# Shaping a minibinder for the copper chaperone PCu(A)C

A methionine projects from a strand of the target, amid a site of small hydrophobic residues, glycine-rich loops and scattered charges. The target is the copper chaperone PCu(A)C from an unclassified Rubrivirga, possibly just one domain of it, and the binder has 83 residues. All structures and binding effects described here are computed, not measured.

Target sequence: MRTLSLLALTLALAACAGDPEPTAVDDQVLPDSDPFALDASATAFGLSEPYARAAPAGGVSAMFARIENPTGDADTLVAARTDAAGRVEIHRTQENAEGLSEMVPVEGGLTVPAGETVALEPGGLHVMLLDLQRDLVAGDTLDVELEFAGRGAVTVRAPVRGL

Starting binder: EDLFDRLKRELKKVKSSEDMIKLFRKYKKLFKKEYKEEELKRLRFSKLNYEGNSYYFFDVETKDESLLAYYDAKKGSIFIISR

The predicted pose of the binder on its target:
């Protein structure tokens, strides 16, 4: 279930109104399953259906999710990080001149247009996990921090799936 | 023996990136012969280059079964998961 984060709403109001209002959400406990329900920076970026693939330490894997931007402003996913990987890149799949697919970094980041959802999915766009620091075993979870140019950092808890 | 079982067995014998490419070309034809296009949710071969290493992915899924394998060219090893 997507829970619209209140963070972007409070930021939008603070940007427009100019009143010195506290935007902290310390009087509200976030739902146990939604660490961003009351993050003051959040307006509405939804990260749903996250998962990563099982893979051995020293190898590679990927994290997938849906990124929903219901706001009026485009944003760009510019970086990602996790302690499970030595390096994290945003990749797309493309066909090379020989008709074979290859995975390549998305240069300049991944735009999520205003009012749209971008899917990170096998065979398409994905968060590539490189130099895995541990085995990713089905049933594990990992935290992946996604950095957006406008909204800032968002942490996603992704279960590990076999396939 | 179905195609997924045969593919898994041959993947376990892979010793080079050339072996992976040959297997993909062989099984691309075999899967397309046995399954209609709409029954193949995924049938993909992908390459990743990273810090002087290459990883070669074979990814196939039908309604009932799926398999992902990758060959790590530097280690000379293959990782296979299937369902």
């Amino acid at each position: 279930m997507r829970t619209l984060s209140l963070l972007a709403l409070t930021l939008a109001l603070a940007a427009c109104a100019g009143d010195p209002e506290p935007t902290a959400v310390d009087d509200q406990v976030l739902p146990d399953s939604d660490p961003f329900a009351l993050d003051a920076s959040a307006t509405a970026f939804g990260l749903s259906e996250p998962y990563a693939r099982a893979a051995p330490a020293g190898g590679v894997s990927a994290m997938f999710a849906r990124i929903e931007n219901p706001t009026g402003d485009a944003d760009t996913l510019v970086a990602a990080r996790t302690d499970a990987a030595g390096r994290v890149e945003i990749h797309r799949t493309q066909e090379n001149a020989e008709g074979l697919s290859e995975m390549v970094p998305v240069e300049g980041g991944l735009t999520v247009p205003a009012g749209e959802t971008v899917a990170l999915e096998p065979g398409g766009l994905h968060v590539m996990l490189l130099d895995l620091q541990r085995d990713l075993v089905a049933g594990d979870t990992l935290d992946v921090e996604l950095e957006f140019a406008g909204r800032g950092a968002v942490t996603v808890r992704a279960p590990v799936r076999g396939l | 023996e179905d195609l997924f079982d045969r593919l898994k067995r041959e993947l376990k014998k892979v010793k080079s990136s050339e072996d992976m490419i040959k297997l993909f070309r062989k099984y691309k034809k075999l899967f397309k012969k046995e399954y209609k296009e709409e029954e193949l949710k995924r049938l993909r071969f992908s390459k990743l280059n990273y810090e002087g290493n290459s990883y070669y992915f074979f990814d196939v899924e039908t309604k009932d079964e799926s398999l992902l394998a990758y060959y790590d060219a530097k280690k000379g090893s293959i990782f296979i998961i299937s369902r």

The binder's first strand pairs with the target's backbone at S101 and the methionine, M103, while the rest of its sheet reaches target V60, R53 and L163. Mutations always refer to the binder. Each mutant is compared with the parent, the best design up to that point.

## The face of the sheet

The first mutant is S46->R/F79->H. In the parent, S46 lies against target S101 and M103, and F79 covers target A54, A55 and P56. The mutant is predicted to bind far worse, with no reliable placement on the target. Arginine may crowd the paired strands, or histidine may be too polar for the alanine-proline patch.

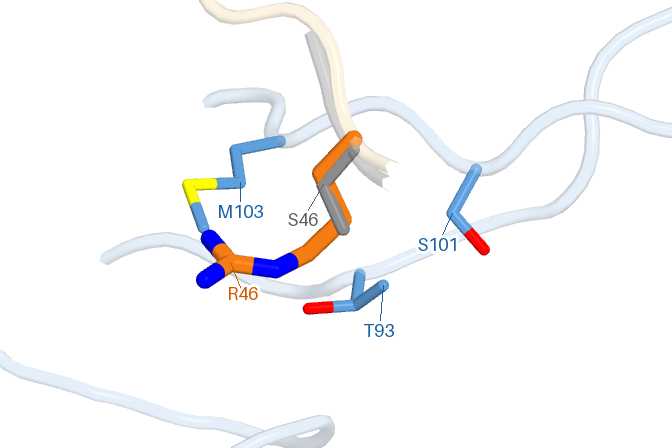
S46->R, overlaid on the parent's pose near target T93, S101 and M103, with the old side chain gray, the new one orange and target residues blue. These views use one predicted model apiece and draw its polar contacts as dashes; the text counts only contacts that most of the models share.

Y50->F/Y55->M alters two tyrosines, Y50 resting on target R87 and L130 and Y55 on target V60. Predicted affinity is much lower, and the binding mode becomes uncertain. The loss of a hydroxyl at 50 or of a rigid ring at 55 could be responsible.

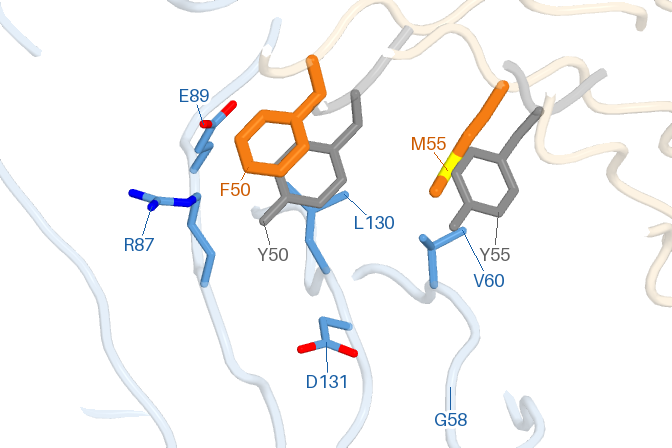
Y50->F/Y55->M beside target G58, V60, R87, E89, L130 and D131.

In F45->Y/L68->Q, the original F45 makes a main-chain hydrogen bond with target S101, and L68 touches target R53 and L163. The pair is predicted to weaken binding. Y45 meets L100 and still bonds to S101 through its backbone, Q68 keeps the leucine's neighbors, and binder R44 and Y70 gain contact with target P122 and P56, respectively. Both mutations put polar groups near target leucines, which may cost more than the added contacts return.

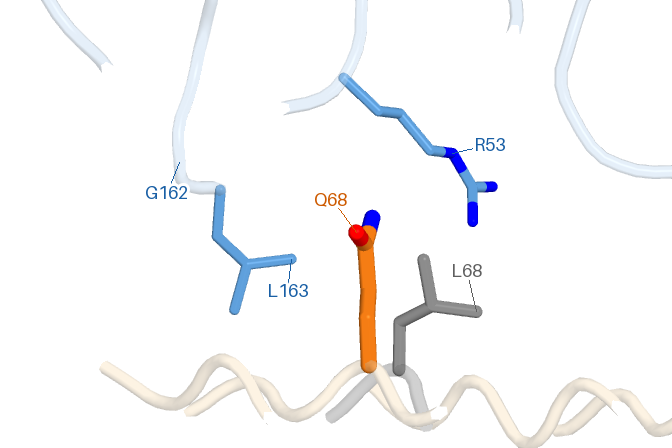
L68->Q with target R53, G162 and L163.

## The flanking loops and the target's C-terminus

E51->P changes a loop residue that has no persistent contact with the target. This mutant is a much poorer predicted binder and finds no dependable pose. Contacts do not explain the result, but proline restricts the backbone and might distort the turn just after Y50.

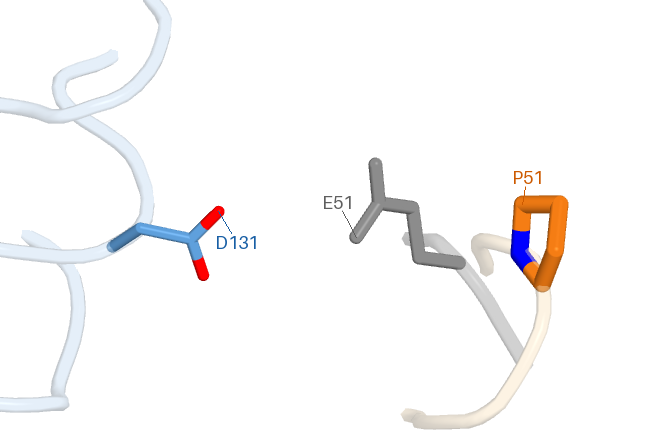
E51->P, overlaid on the parent's pose near target D131.

Y50->I/L67->F replaces the ring on target R87 and L130, along with a leucine that only grazes target L163. Predicted affinity falls steeply, again without a trustworthy pose. Isoleucine lacks the flat face that tyrosine can offer an arginine, although extra bulk at 67 could also be the cause.

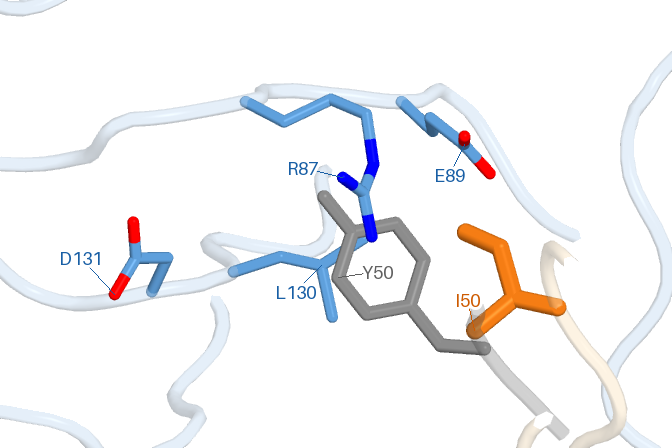
Y50->I among target R87, E89, L130 and D131.

K75->Q replaces a loop lysine that hydrogen-bonds to the backbone of target G58. This single mutation is predicted to weaken binding greatly. Q75 merely brushes G58, and the binder shifts position. A long, positively charged hydrogen-bond donor probably anchors this loop in a way that the shorter, neutral glutamine cannot.

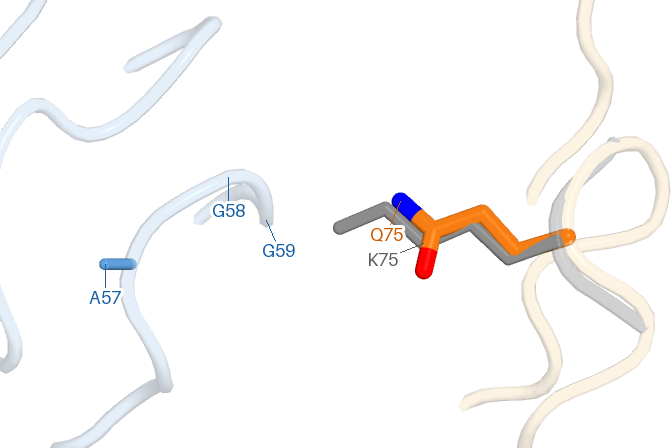
K75->Q next to target A57, G58 and G59.

I81->L/R83->N acts at the binder's end, where I81 sits against target L163 and R83 scarcely reaches it. The mutant is predicted to bind better and becomes the parent. L81 touches A54 and G162 as well as L163, while N83 stays peripheral. Leucine branches farther from the backbone and may fit this surface more fully, though removing a positive charge in the region of target R53 might also help.

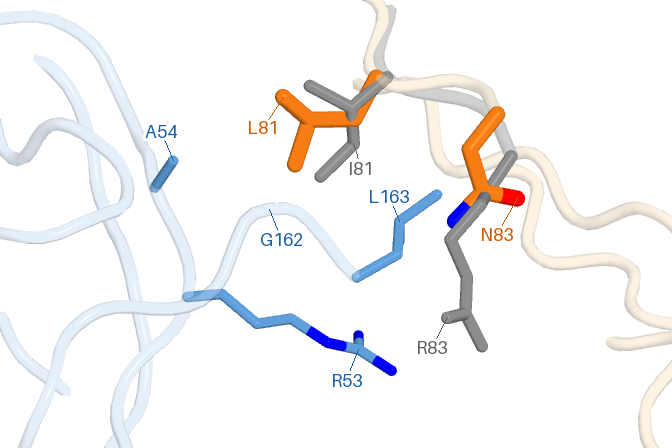
I81->L/R83->N with target R53, A54, G162 and L163.

S46->D/K75->R is made on this new parent, where S46 hydrogen-bonds to target S101 and touches M103, and K75 bonds to the G58 backbone. Predicted affinity is essentially unchanged, so the parent stays. D46 preserves the serine's contacts, and R75 bonds to the A57 backbone while lying against G58. Binder R44 and Y50 add hydrogen bonds to target S101 and D131, respectively, without a net benefit. The result is consistent with a small polar residue at 46 and a long cation at 75.

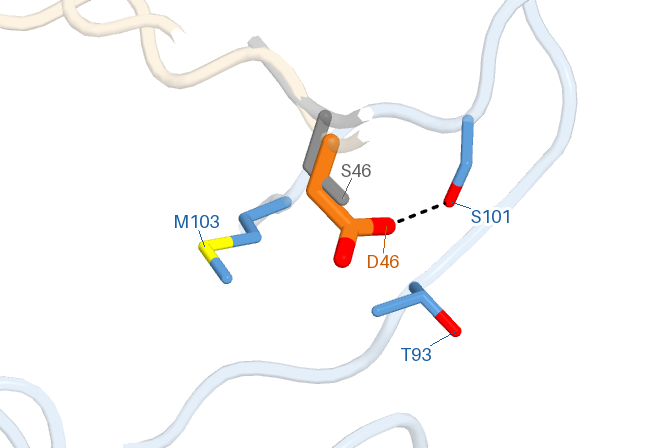
S46->D beside target T93, S101 and M103.

## The paired strand

R44->P/Y50->I removes an arginine lying on target G123 and the tyrosine on target R87 and L130. The mutant is predicted to bind far worse, and its placement is unresolved. Proline may disrupt the strand, but isoleucine at 50 has appeared in a large predicted loss before and could be enough by itself.

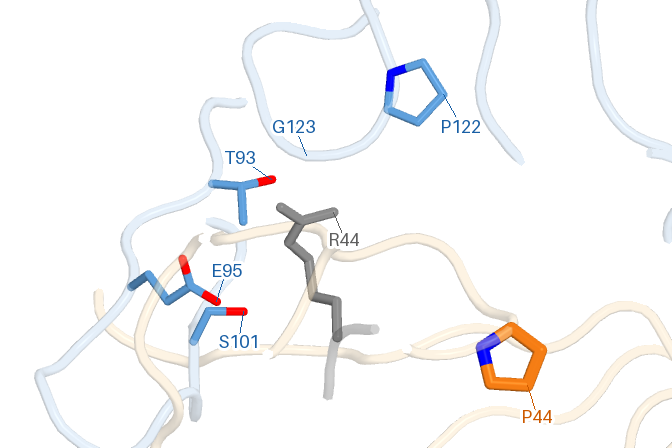
R44->P, overlaid on the parent's pose near target T93, E95, S101, P122 and G123.

F45->L concerns a residue that, in the current parent, contacts target L100 and hydrogen-bonds through its backbone to S101. The mutation is predicted to strengthen binding and is carried forward. L45 retains the L100 contact and the main-chain pairing, while binder R44 now touches target S101 and Y70 touches target P56. A smaller side chain that is still hydrophobic may let the strands settle together more comfortably.

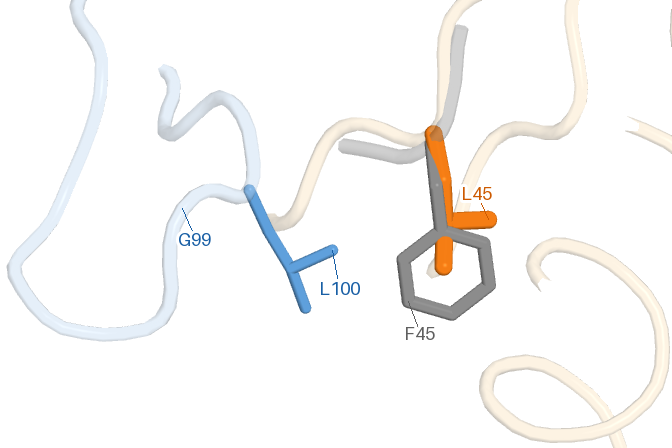
F45->L with target G99 and L100.

L45->Q/L48->M changes that same leucine and L48, which nestles among target V60, M103 and M128. Predicted affinity is far lower. M48 extends to H91 and L130, and binder N49 gains a hydrogen bond to target E102. However, Q45 loses the main-chain bond to S101 despite still touching L100, and binder Y70 leaves P56. The disturbed pairing may outweigh the wider contact, though neither mutation is tested alone.

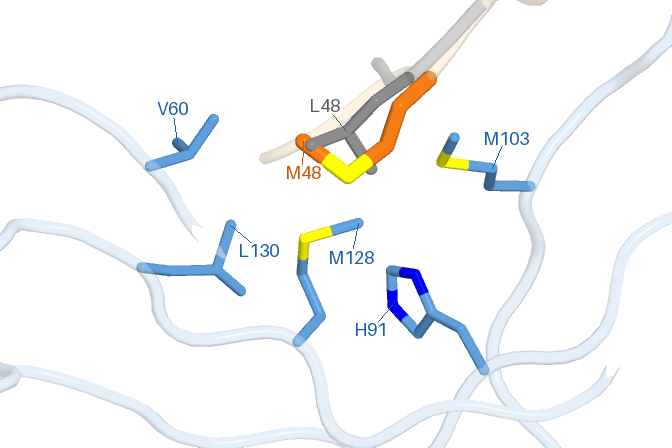
L48->M among target V60, H91, M103, M128 and L130.

R44->Y replaces the arginine that now lies across target S101 and G123. The mutant is predicted to bind about as well as the parent and is not retained. Y44 keeps contact with G123 and hydrogen-bonds to its backbone, but gives up S101, apparently an even trade.

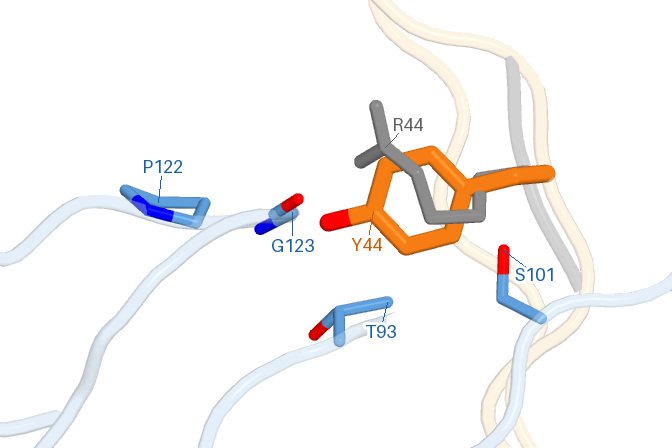
R44->Y near target T93, S101, P122 and G123.

## The third strand and the rim

L67->I/L68->F alters L67, at the fringe of target L163, and L68, which in this parent touches target R53. The mutant is a better predicted binder and takes over as parent. I67 remains marginal, whereas F68 spans R53 and L163. Binder L48 loses contact with target V60, and Y70 with P56. An aromatic ring suits both an arginine's flat guanidinium group and a leucine, making F68 the likelier contributor, although I67 may help indirectly.

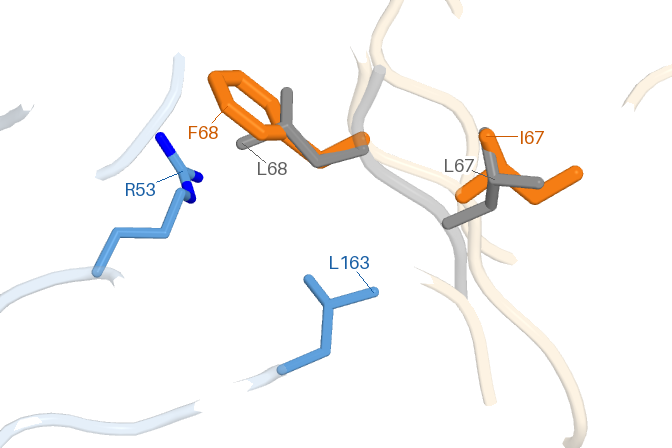
L67->I/L68->F with target R53 and L163.

R25->F/R44->Y combines a helix position that has no lasting target contact with the arginine on target S101 and G123. Predicted affinity hardly moves, and neither mutation is kept. F25 reaches target L100, and Y44 again bonds to the G123 backbone. Extra hydrophobic contact at this rim seems to add little.

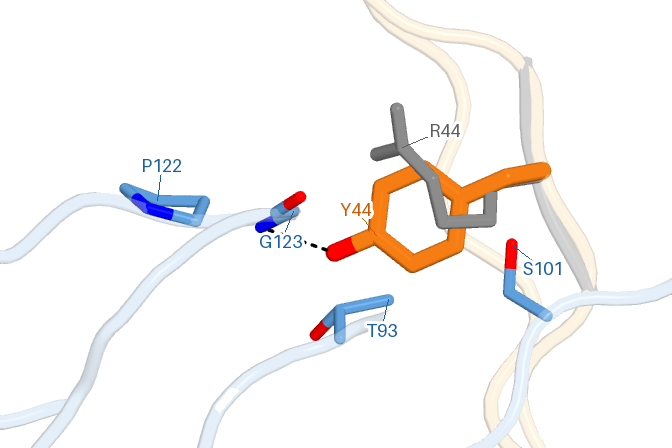
R44->Y from the double mutant, with target T93, S101, P122 and G123.

R44->Y is also tried alone on this parent, displacing the same contacts with target S101 and G123. It is predicted to bind comparably, and the arginine stays. Y44 touches P122 and G123 and bonds to the G123 backbone, suggesting that either side chain serves here.

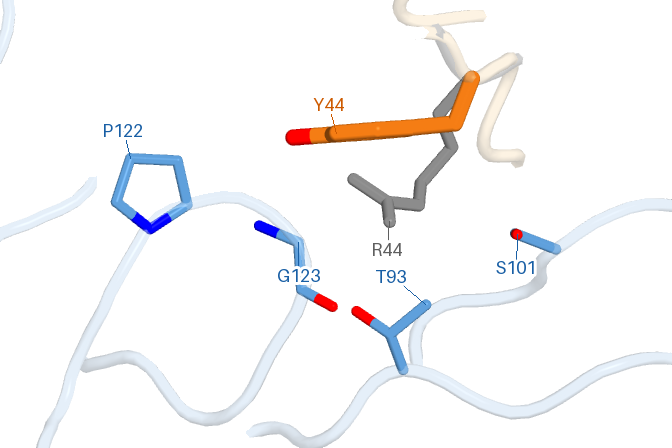
R44->Y alone, beside target T93, S101, P122 and G123.

## The assembled interface

The best design carries F45->L/L67->I/L68->F/I81->L/R83->N. It is predicted to bind far better than the starting binder, and its interface is modelled with confidence.

Final binder: EDLFDRLKRELKKVKSSEDMIKLFRKYKKLFKKEYKEEELKRLRLSKLNYEGNSYYFFDVETKDESIFAYYDAKKGSIFILSN

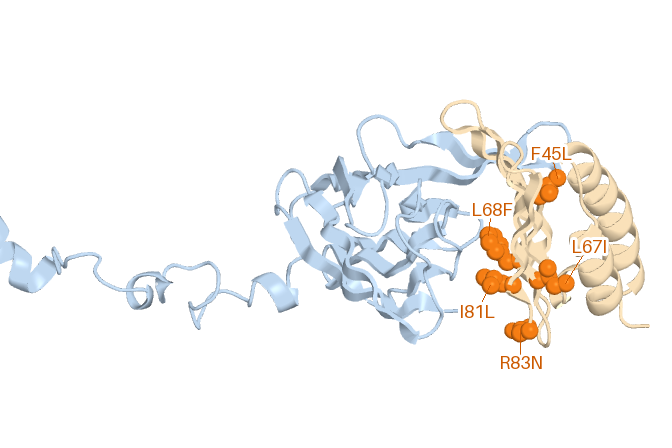
The final complex, with the target pale blue, the binder pale orange and side chains that differ from the start as orange spheres.

The predictions favor a binder whose residues 45 and 47 pair through the backbone with target S101 and M103. Leucine is preferred to phenylalanine at 45, and a small polar residue suits 46. Hydrophobic side chains flank the pairing: binder L48 meets target M103 and M128, while Y55, F57 and Y70 cover target V60. Farther along the sheet, the favored design places F79 over target A54 to P56, and phenylalanine at 68 and leucine at 81 against target R53 and L163.

At the edges, the predictions favor lysine or arginine at 75 for the target's A57-G58 backbone and accept arginine or tyrosine at 44. Tyrosine is the prudent choice at 50, against target R87 and L130, although it is never changed alone. The clearest mutations to avoid are proline at 51 and glutamine at 75. Proline at 44, arginine at 46 and more polar residues at 45, 68 or 79 are also suspect, on the weaker evidence of double mutants.